# Minibinder design against a Streptomyces nucleopolyhedrovirus P10 family protein

Target, a nucleopolyhedrovirus P10 family protein from Streptomyces: MDGIRAVRRQLALGRLLPLGGARDGTWITEAAAGAVLRHTPLPRGVRLGALRVDRAPGAPVSPAPVAPPPSALPAGPLRISVEMATGLGDDPLPVVVGRVREALVGVAEGRVGLVVEGVDVRVVESVTEARGGHAPELSGSLPVPGVRAASAEGAVTWIAVAAGARVLDVARAAREATGGAVVVAAVDRD

Starting binder: NSKRILMVIQVPFPPDKKIDLKEFAREVKEEAKKTENIPKNVEVVARQYMKDGEKVIDFYLLE

Predicted structure:
Amino acid sequence: MDGIRAVRRQLALGRLLPLGGARDGTWITEAAAGAVLRHTPLPRGVRLGALRVDRAPGAPVSPAPVAPPPSALPAGPLRISVEMATGLGDDPLPVVVGRVREALVGVAEGRVGLVVEGVDVRVVESVTEARGGHAPELSGSLPVPGVRAASAEGAVTWIAVAAGARVLDVARAAREATGGAVVVAAVDRD
Amino acid sequence: NSKRILMVIQVPFPPDKKIDLKEFAREVKEEAKKTENIPKNVEVVARQYMKDGEKVIDFYLLE
């Protein structure tokens, strides 16, 4: 069933998170953003469980300069929600939580380009979250530095971002080159 | 007891294809339940419409 295959693909990618500000017209899949966030260097012994990125509650909706793709969250600041487990250590738990929060914001803003209002950390006894997501295959190309692969679907250009590049910077360049909406579906590891 | 939209999935079809919306929504719900970060109690509502000469179905995943 062709329709159900399309549904499975979209479920695996997750929602589309606003990347950058309201005027950028760029998004990143929840799966791709989550994969980058899970690779964040964290304090020893810390393991992450469930991780979600969602719009901050009560944030105003900002219009986009291009038609948003399906599953796109409205532009606006985001919040990260994450489960965390950690073993015994010398540092007080609030200190460890604060370091995790700062590390995730640093990667979200610095490496990816998400606008993050805050990080909600829930400390749990143990986590089982597997770190095994897969990126979709993109068969085309786009002559934009930092784009490893690209595929056009209607007015939307889907890209994979090469290792070492800041995701938002690459997405903005792709936005300028194509004139339409850009979705980052994959980010290569360094 | 308001429901929150978790996700919207949009699928285009040929304009003359007949689709059983209730059955397709049920299939989407079963697929969503298999997906990480989707609540097991998720509900799915389908809306069918025409856009640019194509039939489109939007699936709203709700909690």

All structures and binding outcomes here were computed predictions, with no laboratory measurements behind them.

1. The first candidate made Ile9→Ala/Pro12→Phe/Thr35→Tyr in the starting binder, the initial reference. On the binder's first strand, Ile9 had rested against target Val7, Gln10 and Leu11, while Pro12 had no steady partner; loop residue Thr35 had touched target Leu11. Predicted affinity was far lower, and the mutations were dropped. No reliable pose emerged, so lost hydrophobic contact at position 9 was only a possible cause.

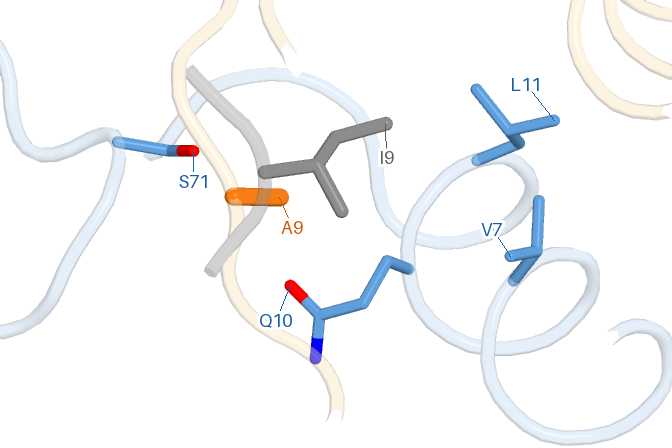
Ile9→Ala with target Val7, Gln10, Leu11 and Ser71, showing the old side chain in gray, the new in orange and target residues in blue. The close-ups each come from a single predicted structure, whose polar contacts are dashed; only those that persist from model to model count as bonds in the text.

2. Next came Met7→Arg/Glu27→Gln/Thr35→Tyr. Met7, on the binder's first strand, had lain against target Leu11, Gly14 and Arg15. Glu27, on its helix, had grazed target Met1 and Ile4, and Thr35 had met target Leu11. This was a much poorer predicted binder than the reference. It could not be placed with confidence; changing two neighbours of target Leu11 at once may have disrupted that patch.

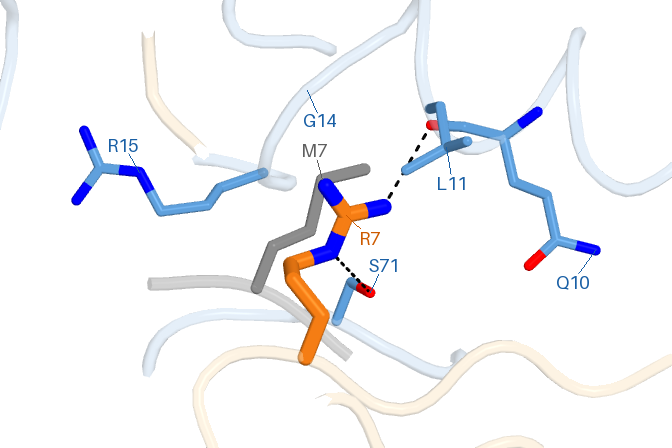
Met7→Arg with target Gln10, Leu11, Gly14, Arg15 and Ser71.

3. Ile9→Ala/Glu27→Gln/Thr35→Tyr combined changes to Ile9's contact with target Val7, Gln10 and Leu11, Glu27's faint contact with target Met1 and Ile4, and Thr35's with target Leu11. Predicted affinity again fell far below the reference, and the pose was uncertain. All candidates so far shared Tyr35, but none isolated it.

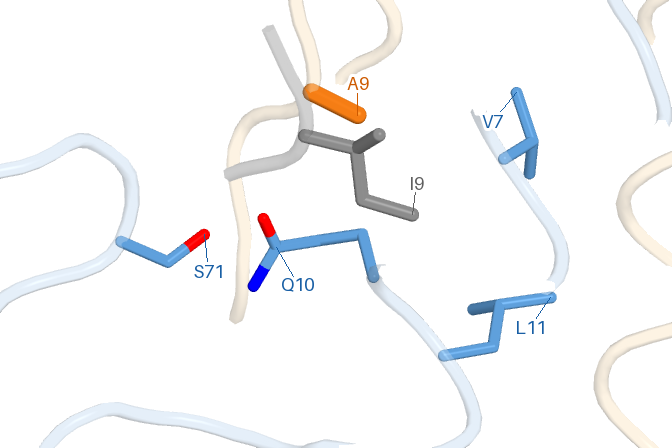
Ile9→Ala beside target Val7, Gln10, Leu11 and Ser71.

4. In Pro12→Phe/Glu27→Gln/Thr35→Tyr, only Thr35 had held a firm contact, with target Leu11; Glu27 had brushed the target and Pro12 had lacked a partner. Predicted affinity was about unchanged, and the reference stayed. Tyr35 reached target Leu11, Ala12 and Gly132, Gln27 grazed target Ile4, and Phe12 remained unengaged. Gains elsewhere, including a salt bridge from binder Glu36 to target Arg38, may have been offset by lost contacts with target Ile4, Ala6 and Pro70. Tyrosine thus seemed tolerable with binder Met7 and Ile9 intact.

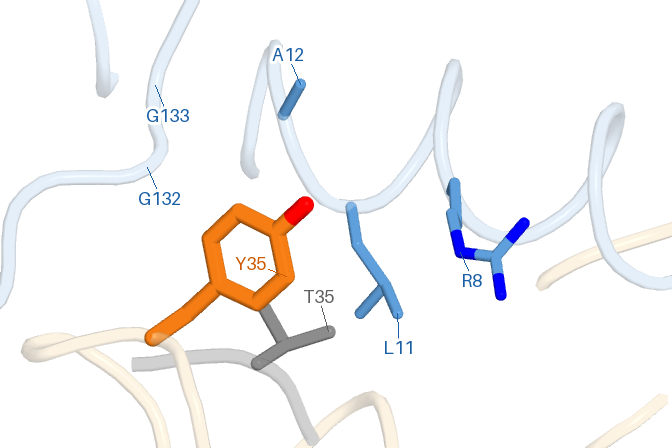
Thr35→Tyr with target Arg8, Leu11, Ala12, Gly132 and Gly133.

5. This candidate carried Met7→Glu/Gln10→Met/Glu31→Leu. Met7 had covered target Leu11, Gly14 and Arg15, and binder Gln10 had made a backbone hydrogen bond to target Gln10 and touched Pro70. Helix residue Glu31 had contacted target Ile4 and formed a salt bridge with Arg8. The result was a far poorer predicted binder. Glu7 kept only target Arg15, Met10 merely brushed target Pro70 and Ser71, and Leu31 retained the packing without the charge pairing. Losing two polar links and some cover of target Leu11 probably added up.

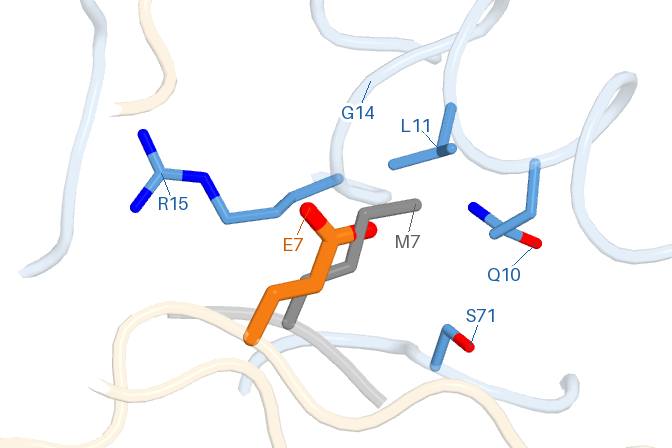
Met7→Glu with target Gln10, Leu11, Gly14, Arg15 and Ser71.

6. Arg4→Lys/Glu31→Leu/Thr35→Val followed. Binder Arg4 had paired with target Asp54 while close to the like-charged Arg15; Glu31 had engaged target Ile4 and Arg8, and Thr35 target Leu11. Predicted affinity was lower than the reference's. Lys4 kept its salt bridge and escaped the like charge, and Leu31 and Val35 kept their neighbours. The clearest loss was the salt bridge to target Arg8, suggesting that hydrophobic contact could not replace an acid at position 31.

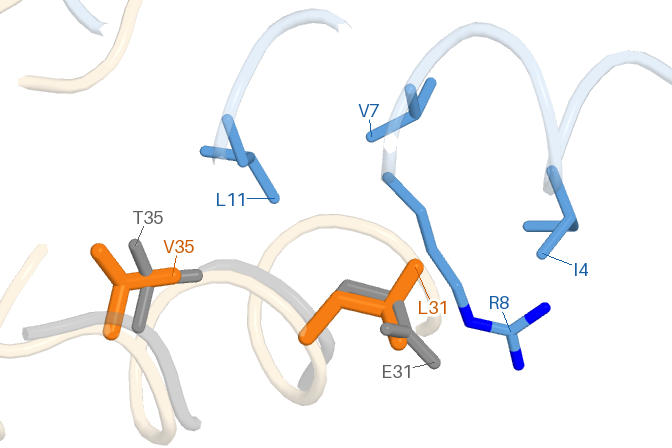
Glu31→Leu and Thr35→Val with target Ile4, Val7, Arg8 and Leu11.

7. Phe13→Leu/Phe24→Met/Thr35→Val replaced two binder aromatics: Phe13 had sat on target Gly3, and Phe24 on target Met1, Gly3 and Ile4. Thr35 had adjoined target Leu11. The candidate was a poorer predicted binder. Leu13 lost steady contact, Met24 reached only target Gly3, Val35 hardly met target Leu11, and binder Asn37 let go of target Arg52. Glycine leaves a flat stretch on a helix, which broad rings may have covered better than aliphatic chains.

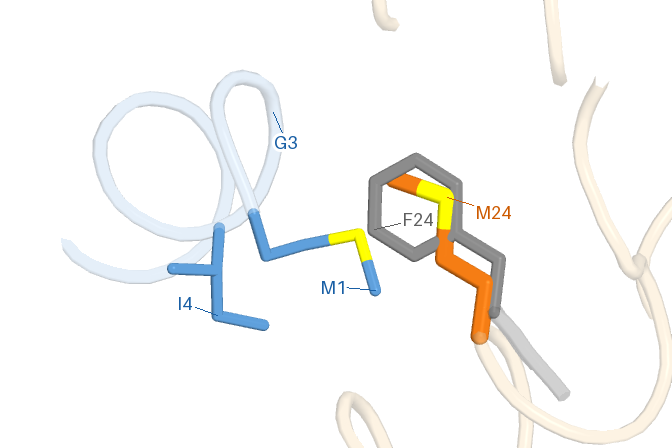
Phe24→Met with target Met1, Gly3 and Ile4.

8. The next mutations were Thr35→Pro/Asn37→Asp/Lys51→Glu. In the binder's loop, Thr35 had touched target Leu11, and Asn37 had leaned on target Arg52 and made a backbone hydrogen bond to it. Lys51, on the second strand, had no steady partner. Predicted affinity came out lower. Pro35 only grazed target Leu11, and Asp37 kept just the hydrogen bond. Binder Gln10 lost its backbone bond, and binder Lys34 neared the like-charged target Arg8. Proline's rigid backbone may have reshaped the loop.

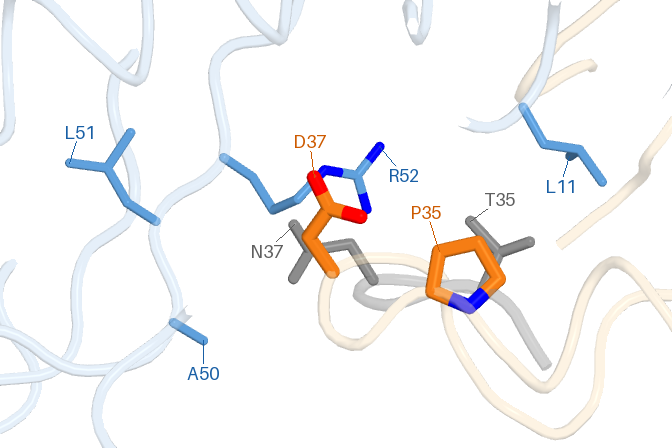
Asn37→Asp and Thr35→Pro with target Leu11, Ala50, Leu51 and Arg52.

9. Gln10→Trp/Phe24→Tyr/Val28→His altered both strand and helix. Binder Gln10 had engaged target Gln10 and Pro70, Phe24 had covered target Met1, Gly3 and Ile4, and Val28 had met target Val7. Predicted affinity dropped far below the reference, with no dependable pose to explain it. Polar groups on the helix's hydrophobic face, or the bulk of tryptophan, were plausible causes.

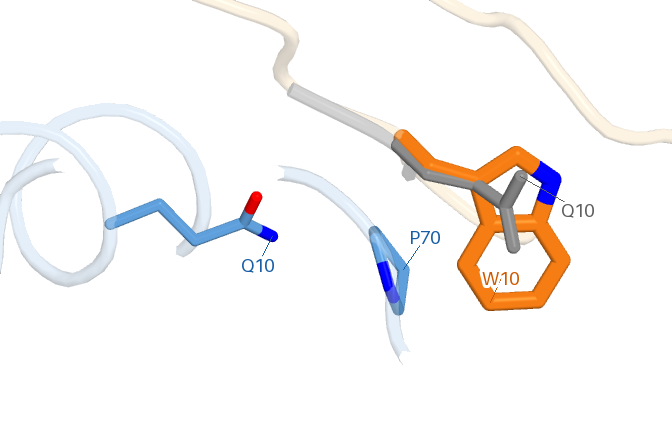
Gln10→Trp, laid onto the earlier design's pose, with target Gln10 and Pro70.

10. Arg4→Lys/Val8→Ser/Phe59→Trp changed the binder's strands. Arg4 had paired with target Asp54, Val8 had made a backbone hydrogen bond to target Ser71, and Phe59, on the third strand, had skimmed target Val7. A much poorer predicted binder resulted, leaving the starting design as the reference. Its placement was uncertain. Serine favors strands less than valine does, and tryptophan might have crowded the interface, but neither effect was isolated.

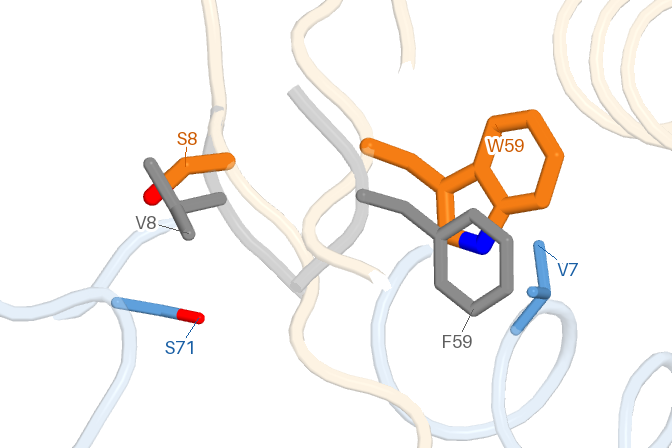
Val8→Ser and Phe59→Trp with target Val7 and Ser71.

11. Met7→Arg/Ile9→Ala/Pro12→Phe lay wholly on the binder's first strand. Met7 had touched target Leu11, Gly14 and Arg15, Ile9 had touched target Val7, Gln10 and Leu11, and Pro12 had no steady partner. This was a better predicted binder and became the reference. The pose shifted: Arg7 lay against target Leu11 and hydrogen-bonded to its backbone, and Ala9 met target Val7 and Gln10. Phe12 rested on target Ser71, taking over the backbone bond from Val8, while binder Arg4 moved clear of target Arg15. Each mutation had appeared in a far poorer predicted binder, so the gain seemed to depend on the combination. Perhaps the small alanine let the strand settle where Arg7 and Phe12 could both engage.

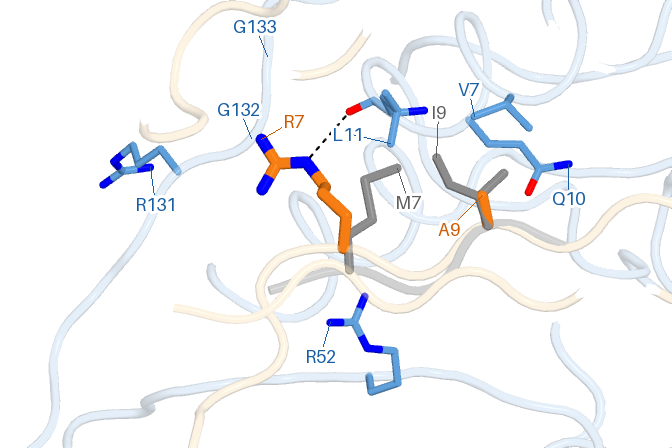
Met7→Arg and Ile9→Ala, with the old binder laid onto the new pose, beside target Val7, Gln10, Leu11, Arg52 and Arg131.

12. Val8→Ile/Glu27→Gln/Asn37→Asp was applied to the new reference. There, Val8 had contacted target Arg15 and Arg52, Glu27 had met target Ile4, and Asn37 had hydrogen-bonded to the backbone of target Gly132. Predicted affinity was higher, and all three mutations joined the reference. Ile8 and Gln27 kept the same partners, while Asp37 formed a salt bridge with target Arg131; binder Glu36 lost a hydrogen bond to target His134. The new charge pair, absent in candidate 8, may have helped, as may isoleucine's larger surface against the arginine stems.

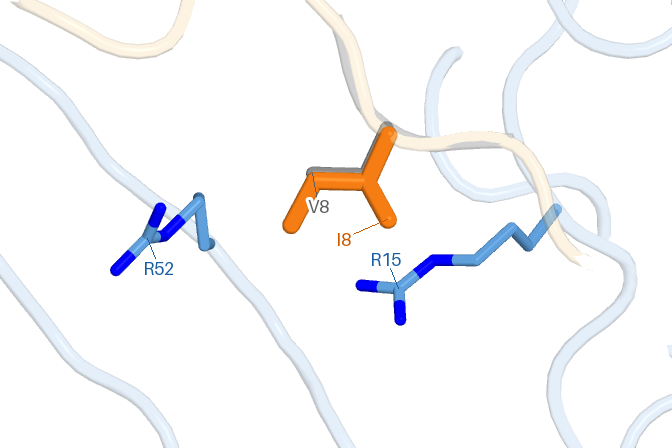
Val8→Ile with target Arg15 and Arg52.

13. Ile8→Val/Glu31→Asp/Asp37→Glu changed each side chain by one carbon. Ile8 had touched target Arg15 and Arg52, while Glu31 and Asp37 had formed salt bridges with target Arg8 and Arg131, respectively. Predicted affinity was far lower. Val8 reached only target Arg52 and Glu37 had no steady contact, whereas Asp31 kept its packing and salt bridge. Side-chain size at positions 8 and 37 therefore seemed the likelier cause.

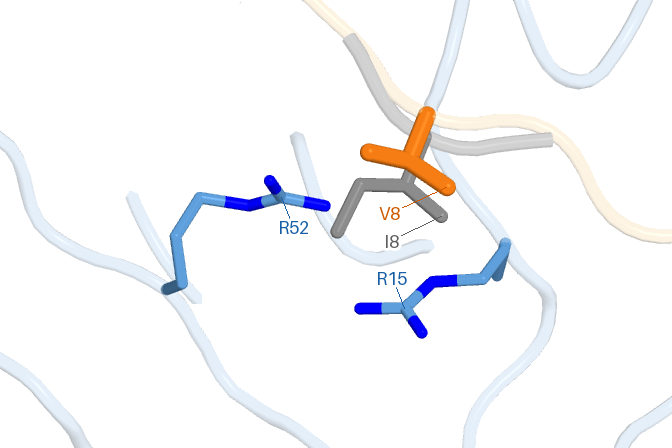
Ile8→Val with target Arg15 and Arg52.

14. Ile8→Val/Phe12→Leu/Phe24→Ile substituted smaller hydrophobic residues. Ile8 had lain against target Arg15 and Arg52, Phe12 against target Ser71 and Leu73, and Phe24 against target Met1, Gly3, Ile4 and Val7. The candidate was a far poorer predicted binder than the reference and had no trustworthy pose. Thinning three patches together probably cost too much contact, in line with the loss of aromatics in candidate 7.

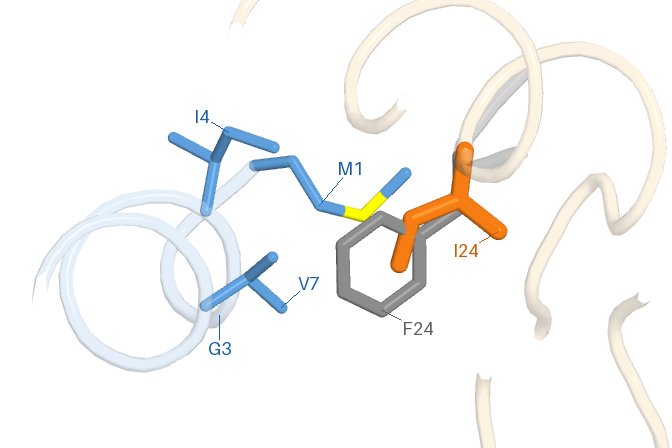
Phe24→Ile with target Met1, Gly3, Ile4 and Val7.

15. Gln10→Ser/Val11→Trp/Phe12→Leu replaced consecutive strand residues. Binder Gln10 had made a backbone hydrogen bond to target Gln10, Val11 had touched target Ser71, and Phe12 had bonded to that serine and contacted target Leu73. Predicted affinity was much lower, and the reference stood. With the pose unresolved, contacts offered no explanation, though a bulky tryptophan might have pushed the strand from its partners.

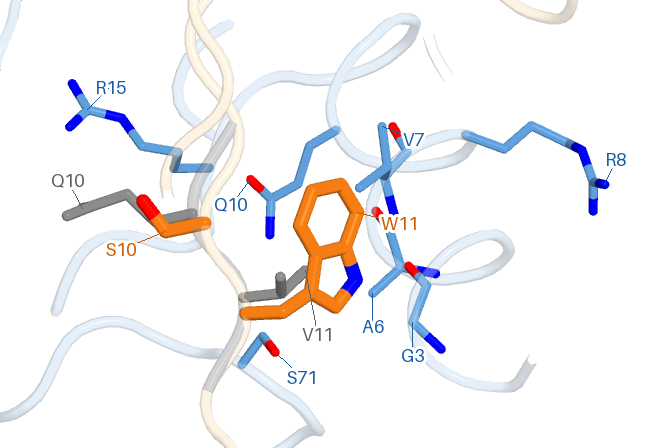
Val11→Trp and Gln10→Ser, laid onto the earlier design's pose, with target Gly3, Ala6, Val7, Gln10 and Ser71.

Candidate 12 was the best overall, a far better predicted binder than the start, with a confidently modelled interface. It carried Met7→Arg/Val8→Ile/Ile9→Ala/Pro12→Phe/Glu27→Gln/Asn37→Asp.

Final binder: NSKRILRIAQVFFPPDKKIDLKEFARQVKEEAKKTEDIPKNVEVVARQYMKDGEKVIDFYLLE

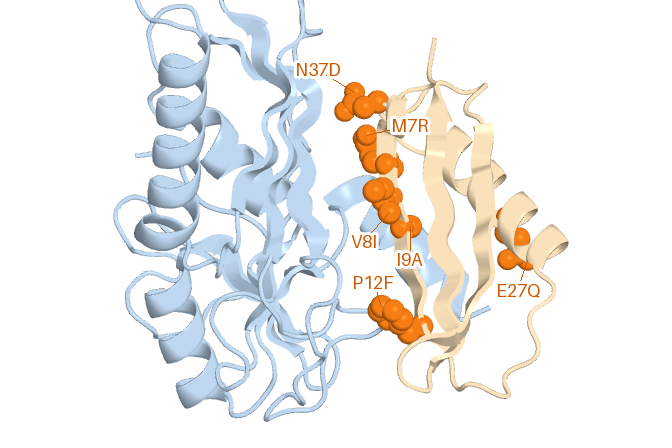
The final complex, with the target pale blue, the binder pale orange and side chains that differ from the start as orange spheres.

The predictions favored hydrophobic cover for the target helix at Gly3, Ile4, Val7 and Leu11, supplied by binder aromatics Phe13, Phe24 and Phe59 together with Val28, Thr35, Ile38 and Leu61. On the binder's first strand, they favored Arg7, a small Ala9 and an aromatic Phe12 as a set, with Ile8 against target Arg15 and Arg52. Backbone hydrogen bonds tied binder positions 10 and 12 to target Gln10 and Ser71. Complementary charges completed the interface: binder Glu31, Asp37 and Arg4 paired with target Arg8, Arg131 and Glu83, respectively.

Lower predicted affinity accompanied replacing the contacting phenylalanines, removing the acid at 31, lengthening the acid at 37, putting proline at 35, introducing tryptophan, or using only one of Arg7 and Ala9. Because mutations always came in groups, these cautions applied to combinations rather than to any single residue.